The binder, an antibody Fv, covers a short loop and the helical surface on either side of it in a four helix bundle protein from Bacteroidota. All structures and outcomes below come from a structural model, so they are plausible predictions that no experiment has checked.

Target sequence: MTKEELISRFRDFAIANAELIASLPFNIINKNYSNQLIRCSSSSSANYRAACRAKSTADFINKLKIVEEELDETLHFLDLLKHFNNDLSREIAELEKEGNELLSIIVSAINTIRNKIKT

Starting design: VH: EVQLVESGGALVQPGRSLRLSCAASGFTFSNYDMHWVRQAPGKGLEWVSGISSNSYQKGYADSVKGRFTISRDNAKNSLYLQVNSLRAEDTALYYCVKSLDDDDDELLSADSLDYWGQGTLVTVSS VL: DIVMTQFPLSLPVTPGEPASISCRSSQSLLFFENNYVLDWYLQKPGQSPQLLIYLASNRASGVPDRFSGSGSGTDFTLKISRVEAEDVGVYYCMQSLDPLTFGQGTRLEIK

Backbone model:
């Protein structure tokens, strides 16, 4: 997978989370968790773009660690929203699947780079 | 220093439409949820609609669902309410309202109704 | 919808005396821990409403300390320790748990 393809995939993921938010009932629970979800999902996309412009290997790893944290937080708020919006659990599970795939890709990239440095 | 100035209220016949506007200043408009609240003459307060700071969440009272549409333009610091298929019971003073908490707070963000404009009057009469 | 019921609907008071207004919700207003999403508003004659109390017990900026809010679950109270002439108006409670609904109002008058 090229970095341009992954940039596009992160962008589409951020958009899909925003579309989920637009489908939620208007109440205080959904409001508060949605504000966090859109922040961290958008941030994961922005920080991956920044990682692709890293100036050093150390800089690249640091930025990928930020992406990892933002993806993990995104999955957290999706799980909370799933709990309070049971009728949307299938739609939310599809986003969780994509988020987990992106997270796996980022973790694998970090581990690969760290193993090259050791050797 | 916060100012909310509503406009667009008029006297109209049933079934007609209006677009209400609210010009905001004195705060970072894009950080706050905004609401419309109405008050029929001599009556109490009724929440009509709310919109999140990023416009992704919108809510409507049951009495206006399908007829009213809330929107905002953060570049113009403006809140809107498109009011369609107007009925006599929609006659009211319509307030533009700013929420108390900005959406950057991490813990609790409730829609307490901090600042209220002076309102714009919609009268629906045959 | 969460129904908000206020009592009394009319409250004549003598200046300098305390006043108490009650609000009852059709379901608990608990959001998190001990946070109850219940607000109090005052509409003075000829004016727009103003926020007095938010999250059941927090005074809004510029609100005198003679105003206090209390309550939990479904039962909430606004107290004015010593009513002043400027306190005349209609008091509304409001819930913002799901989505937003007001009580019918309590008219406070000087007798």
């Amino acid at each position: 997978m090229t970095k341009e393809e992954l940039i596009s995939r992160f962008r589409d993921f951020a958009i899909a989370n925003a579309e989920l938010i637009a489908s939620l009932p208007f109440n205080i629970i959904n409001k508060n968790y949605s504000n966090q979800l859109i922040r961290c999902s958008s941030s994961s996309s922005a920080n991956y773009r920044a990682a692709c412009r890293a100036k050093s290997t150390a800089d690249f790893i640091n930025k990928l660690k930020i992406v990892e944290e933002e993806l993990d937080e995104t999955l957290h708020f999706l799980d909370l929203l799933k709990h309070f919006n049971n009728d949307l659990s299938r739609e939310i599970a599809e986003l969780e699947k994509e988020g987990n795939e992106l997270l796996s890709i980022i973790v694998s990239a970090i581990n690969t780079i760290r193993n090259k440095i050791k050797t | 220093e916060v100012q909310l100035v509503e406009s667009g209220g008029a006297l109209v016949q049933p079934g007609r439409s209006l677009r209400l506007s609210c010009a905001a200043s004195g705060f970072t408009f894009s950080n706050y949820d905004m609401h419309w609240v109405r008050q029929a003459p001599g009556k109490g307060l009724e929440w009509v609609s709310g919109i999140s700071s990023n416009s992704y969440q919108k809510g409507y009272a049951d009495s206006v669902k399908g007829r009213f549409t809330i929107s905002r333009d953060n570049a113009k610091n403006s809140l809107y309410l498109q009011v369609n298929s107007l009925r006599a019971e929609d006659t009211a003073l319509y307030y533009c309202v700013k929420s108390l908490d900005d959406d950057d707070d991490e813990l609790l963000s409730a829609d307490s109704l901090d600042y209220w404009g002076q309102g714009t009057l919609v009268t629906v009469s045959s | 919808d969460i129904v908000m019921t206020q009592f009394p609907l009319s409250l004549p008071v003598t200046p300098g005396e305390p006043a108490s207004i009650s609000c009852r919700s059709s379901q608990s207003l608990l959001f998190f821990e001990n946070n109850y999403v219940l607000d109090w508003y005052l509409q003075k004659p000829g004016q727009s409403p103003q926020l007095l109390i938010y999250l059941a017990s927090n005074r809004a900026s510029g609100v005198p300390d003679r105003f206090s809010g209390s309550g939990s679950g479904t039962d909430f109270t606004l107290k004015i320790s010593r009513v002043e002439a400027e306190d005349v108006g209609v008091y509304y409670c409001m819930q913002s748990l799901d989505p937003l609904t007001f009580g019918q109002g309590t008219r406070l008058e000087i007798k």

Residues are numbered sequentially along each chain. Those labelled VH or VL belong to the binder, and the rest to the target, whose covered surface includes nonpolar Ala18, Ile21, Phe26, Ile28 and Ile38, charged Lys31, and polar Asn32 and Asn35. Each candidate is compared with the working design, the best found up to that point.

The first candidate carries VL Leu97→Asn in CDR-L3, where leucine forms a backbone-to-backbone hydrogen bond with Ile28. The edit is computed to be strongly unfavorable and is dropped. No reliable bound arrangement emerges, so new contacts cannot be read. A small polar amide may be a poor neighbor for Ile28.

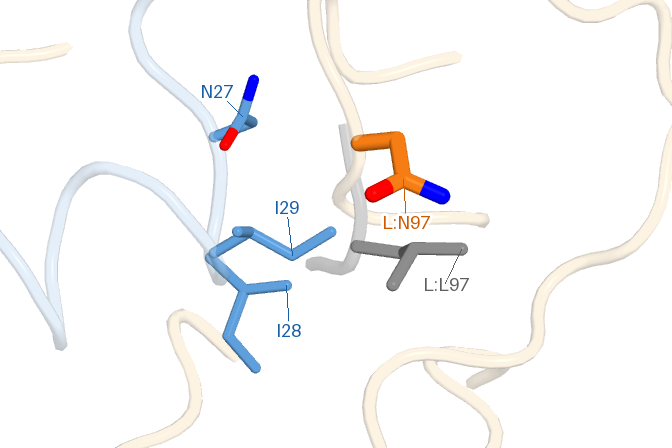
VL Leu97→Asn beside Asn27, Ile28 and Ile29, with the old side chain gray, the new one orange and target residues blue. In every panel, a dashed line is a polar contact in that particular model; the description keeps to bonds found in a majority of the models.

VH Tyr56→Phe removes the hydroxyl from a CDR-H2 ring that rests against Ala18 and Ile38. The computed effect is neutral, and tyrosine stays. Phenylalanine keeps both contacts, reaches Ile21 and makes a backbone hydrogen bond with Ala22. The hydroxyl appears dispensable on this nonpolar patch.

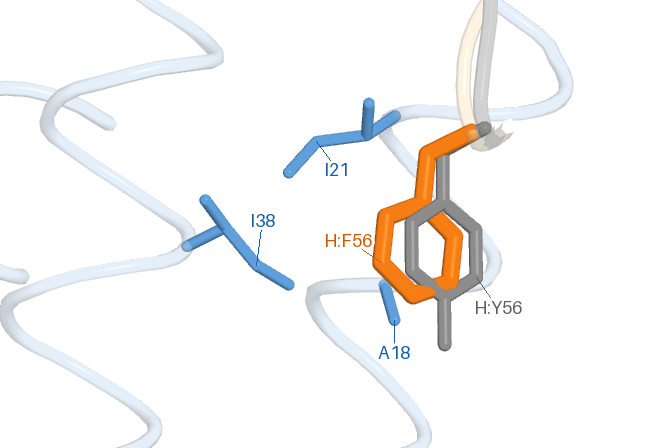
VH Tyr56→Phe with Ala18, Ile21 and Ile38.

VH Tyr56→Glu puts an acid in place of the same ring over Ala18 and Ile38. This is computed to be unfavorable and is set aside. Glutamate retains Ile38 and bonds to Ala22 through the backbone, but loses Ala18. Its carboxylate probably pays for shedding water among nonpolar side chains.

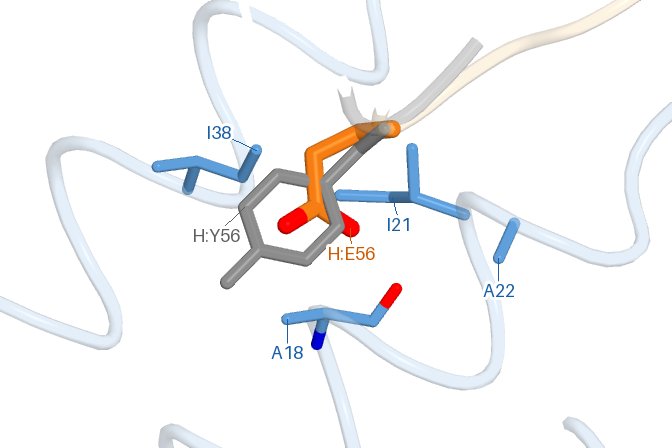
VH Tyr56→Glu with Ala18, Ile21, Ala22 and Ile38.

Also in CDR-H2, VH Gly50→Phe adds a ring where glycine only grazes Phe26. The candidate is computed to be neutral and is not kept. The ring meets Phe26 and Lys31, while VH His35 and VH Gln57 lose their contact with Phe26. New packing seems simply to replace old.

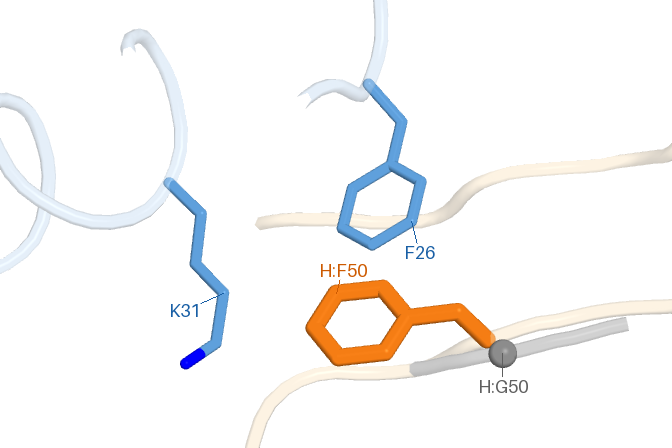
VH Gly50→Phe with Phe26 and Lys31.

In CDR-H1, VH Asp33→Asn neutralizes a residue that forms a salt bridge with Lys31. The edit is rejected, as it is computed to be highly unfavorable, and the model cannot place the binder with any certainty. Because asparagine is nearly the same shape as aspartate, the lost charge is the likely cause.

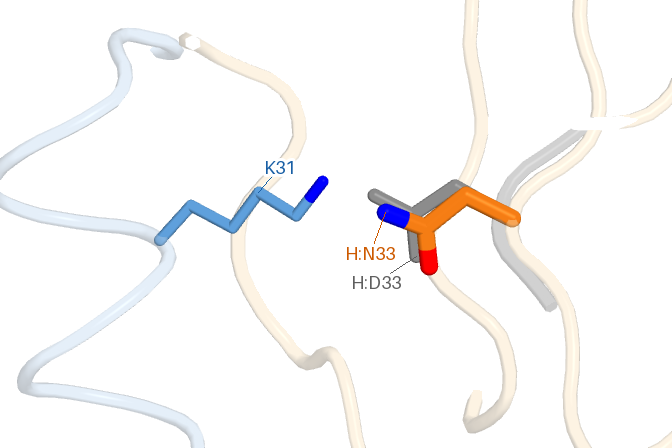
VH Asp33→Asn, laid onto the earlier design's pose, with Lys31.

VH Tyr56→Leu offers Ala18 and Ile38 a branched aliphatic group instead of the ring. Computed to be favorable, this candidate becomes the working design. Leucine touches both residues and Ile21 as well. Phenylalanine reached the same residues without benefit, so the advantage may lie in how the smaller side chain fits between them.

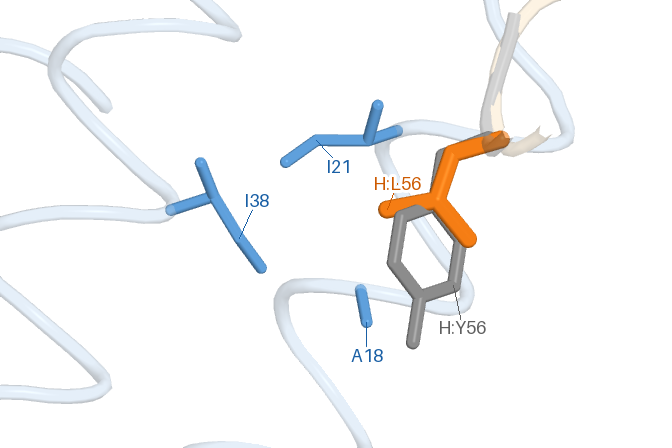
VH Tyr56→Leu with Ala18, Ile21 and Ile38.

In CDR-L1, VL Phe32→Tyr adds a hydroxyl to a ring lying against Tyr33. The outcome is computed to be neutral, so phenylalanine remains. The new tyrosine has no lasting contact with the target, which suggests that the pairing with Tyr33 contributes little.

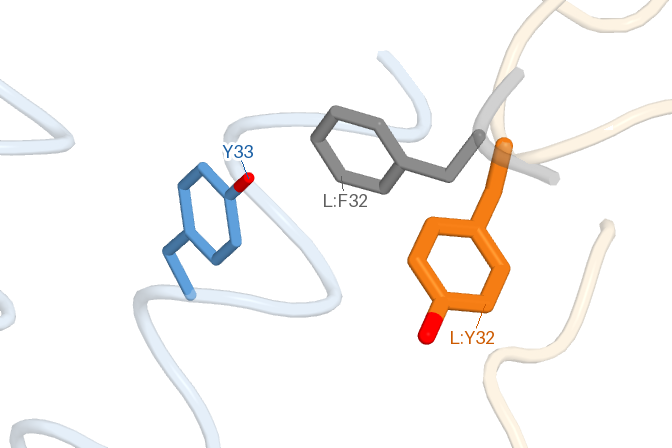
VL Phe32→Tyr with Tyr33.

VH Ala110→Lys lengthens a CDR-H3 residue that just brushes Ile28 and Lys31. The edit is computed to be favorable and is carried forward. Lysine is equally peripheral, though VH Ser109 now lies against Lys31 and VH Asp111 keeps its salt bridge while losing close packing there. These contacts do not explain the gain, which may arise indirectly through the loop.

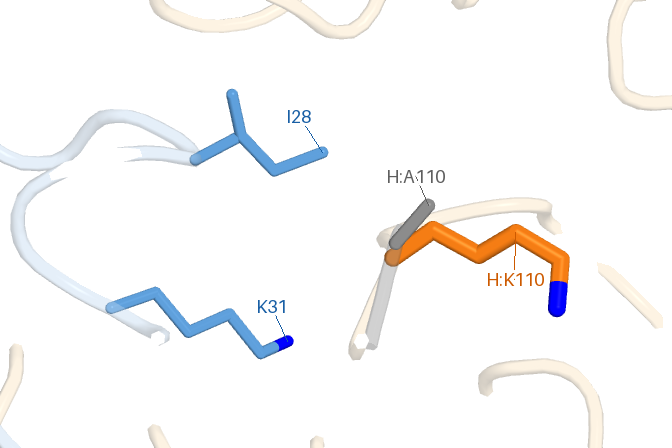
VH Ala110→Lys with Ile28 and Lys31.

Next door, VH Asp111→Asn takes the charge from another salt-bridge partner of Lys31. The computed result is neutral, and aspartate is retained. Asparagine hydrogen-bonds to Lys31, and the backbone of VH Lys110 does likewise. With VH Asp33 still supplying a charge, an uncharged partner apparently suffices here.

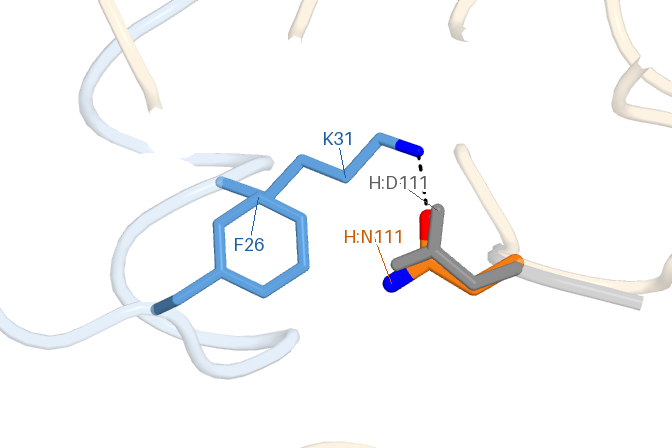
VH Asp111→Asn with Phe26 and Lys31.

VH Asp111→Gln replaces that same partner of Lys31 with a longer amide. This candidate is computed to be strongly unfavorable and is discarded. Glutamine meets Phe26 instead of Lys31, VH Trp47 loses Phe26, and VL Leu97 loses both its hydrogen bond and its packing with Ile28. Since asparagine is tolerated, the extra length probably unseats the target loop.

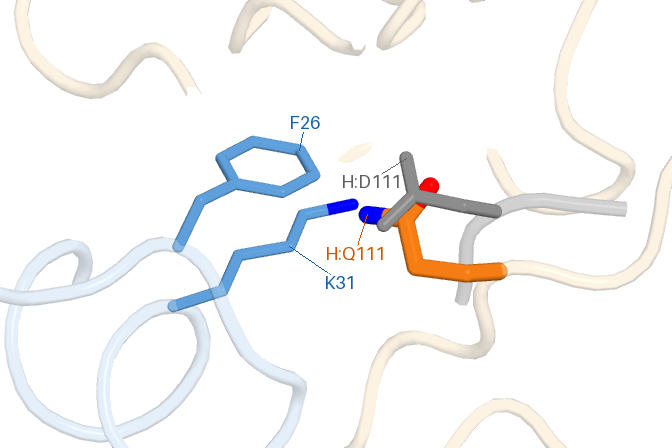
VH Asp111→Gln with Phe26 and Lys31.

VL Leu97→Tyr introduces a ring where leucine, in the working design, both lies against Ile28 and bonds to its backbone. The change is computed to be favorable and joins the working design. Tyrosine preserves both interactions, while VH Ser109 gains a hydrogen bond to Asn35 and VL Leu100 reaches Phe26. The broad ring may cover Ile28 better and help settle the neighboring loops.

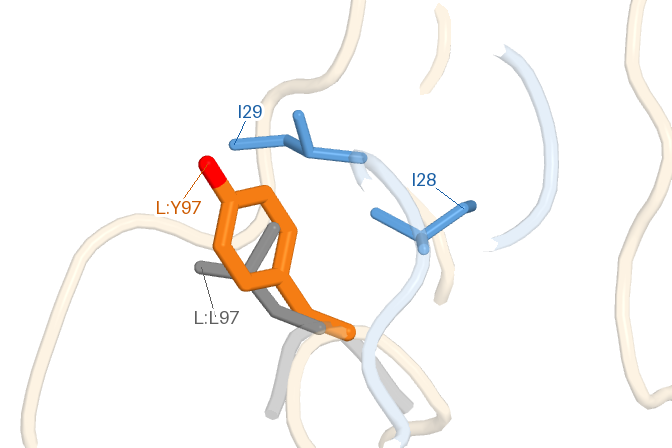
VL Leu97→Tyr with Ile28 and Ile29.

VH Gln57→Glu charges a CDR-H2 residue that now touches Ile21 and hydrogen-bonds to Asn35. It is computed to be very unfavorable, and glutamine stays. Glutamate lies against Ile21, Phe26 and Lys31 without forming a salt bridge, and the bond to Asn35 disappears. VH Ser109 also loses its hold on Lys31, Asn32 and Asn35. An unpaired charge in partly nonpolar surroundings likely disturbs this polar network.

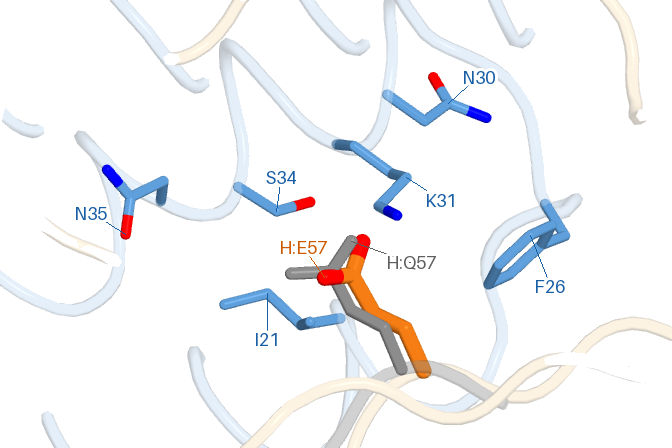
VH Gln57→Glu with Ile21, Phe26, Asn30, Lys31, Ser34 and Asn35.

VL Tyr97→Met swaps the ring that covers and backbone-bonds to Ile28 for a flexible nonpolar chain. The swap is computed to be unfavorable and is not adopted. The backbone bond survives, but the packing against Ile28 goes, as does the bond from VH Ser109 to Asn35. Nonpolar character alone seems insufficient to match the ring.

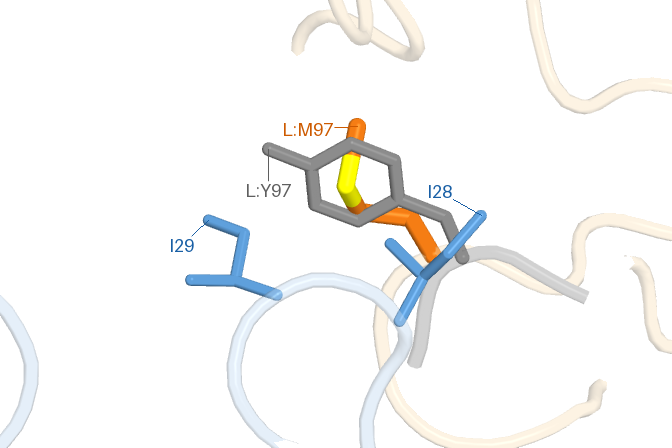
VL Tyr97→Met with Ile28 and Ile29.

In CDR-H3, VH Ser99→Thr adds a methyl group to a residue with no persistent target contact. The edit is computed to be neutral and is left out. Threonine also stays clear of the target, and the contact lost between VL Leu100 and Phe26 carries no evident cost.

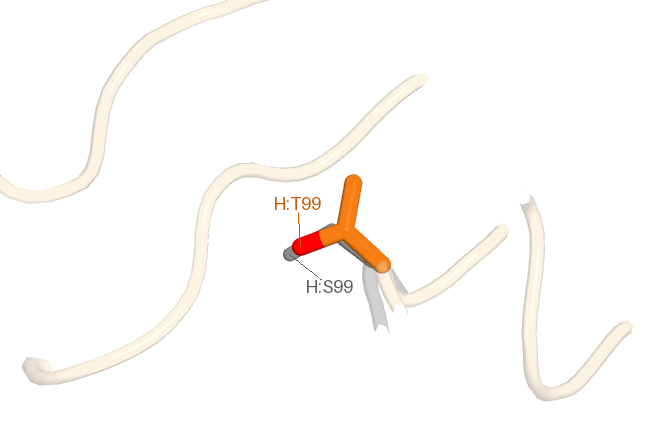
VH Ser99→Thr, with no target residue close enough to be drawn.

VL Tyr97→Arg places a long, charged side chain where tyrosine lies against Ile28 and bonds to its backbone. Tyrosine is retained, because the edit is computed to be unfavorable. Arginine keeps both interactions, although VH Leu56 loses Ala18. The local contacts do not account for the result, but a flexible cation may suit Ile28 less well than a ring.

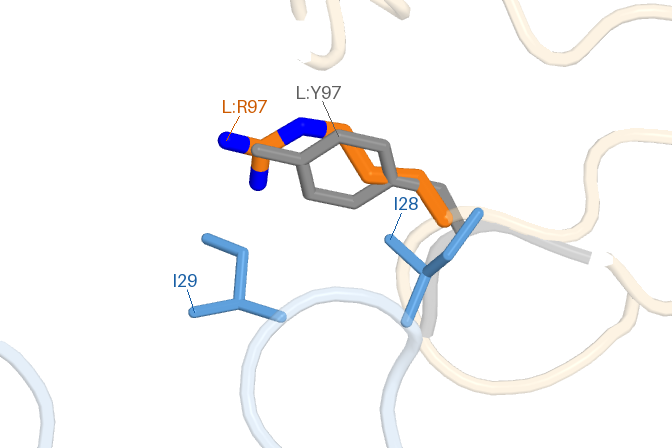
VL Tyr97→Arg with Ile28 and Ile29.

VH Lys110→Tyr exchanges a lysine that only skims Lys31 for an uncharged aromatic residue. The computed outcome is neutral, and lysine stays. Tyrosine makes only glancing contact with Ile28 and Lys31, and VH Ser109 loses its bond to Asn35. The earlier gain over alanine therefore seems not to need a positive charge, and may reflect size.

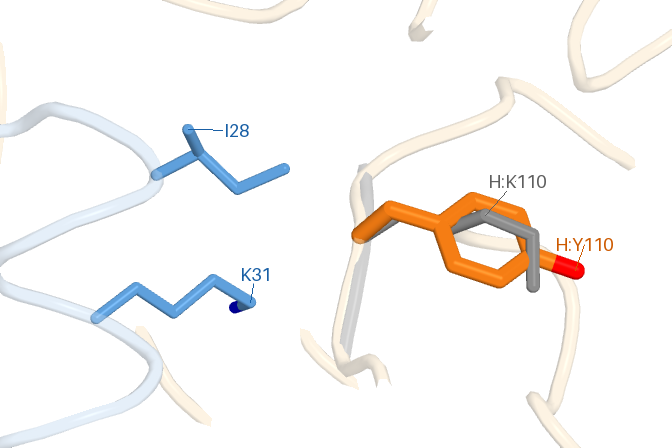
VH Lys110→Tyr with Ile28 and Lys31.

The best design overall combines VH Tyr56→Leu, VH Ala110→Lys and VL Leu97→Tyr. It is computed to be far more favorable than the starting design, with a confidently modelled interface.

Final design: VH: EVQLVESGGALVQPGRSLRLSCAASGFTFSNYDMHWVRQAPGKGLEWVSGISSNSLQKGYADSVKGRFTISRDNAKNSLYLQVNSLRAEDTALYYCVKSLDDDDDELLSKDSLDYWGQGTLVTVSS VL: DIVMTQFPLSLPVTPGEPASISCRSSQSLLFFENNYVLDWYLQKPGQSPQLLIYLASNRASGVPDRFSGSGSGTDFTLKISRVEAEDVGVYYCMQSYDPLTFGQGTRLEIK

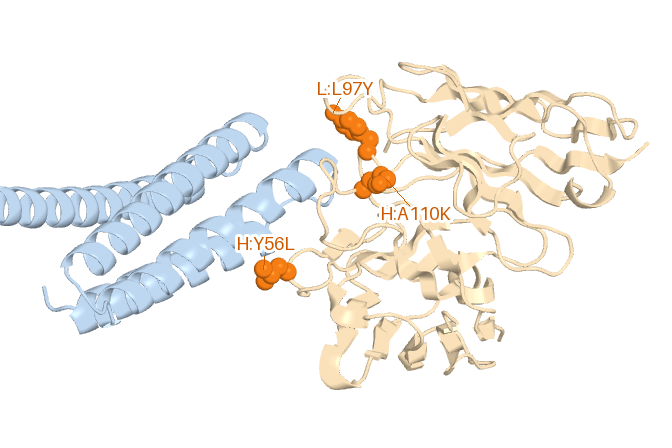
The final complex, with the target pale blue, the binder pale orange and side chains that differ from the start as orange spheres.

For this target, the predictions favor a binder that holds Lys31 with polar groups and covers the surrounding nonpolar residues. Lys31 calls for an acid at VH 33 and a short partner, aspartate or asparagine, at VH 111. The Ala18 and Ile38 patch is best served by leucine at VH 56, and Ile28 by tyrosine at VL 97 with its backbone hydrogen bond intact. Neutral glutamine at VH 57 spans Ile21 and Asn35, alongside the hydrogen bonds from VH Ser109. Lysine or tyrosine suits VH 110 despite little direct contact. Phe26 is already enclosed by VH His35, VH Trp47, VL Pro99 and VL Leu100, and a further ring at VH 50 brings no predicted gain.

The predictions disfavor neutralizing VH Asp33, lengthening VH 111 to glutamine, placing glutamate at VH 56 or VH 57, and giving VL 97 a small polar side chain or a long flexible one.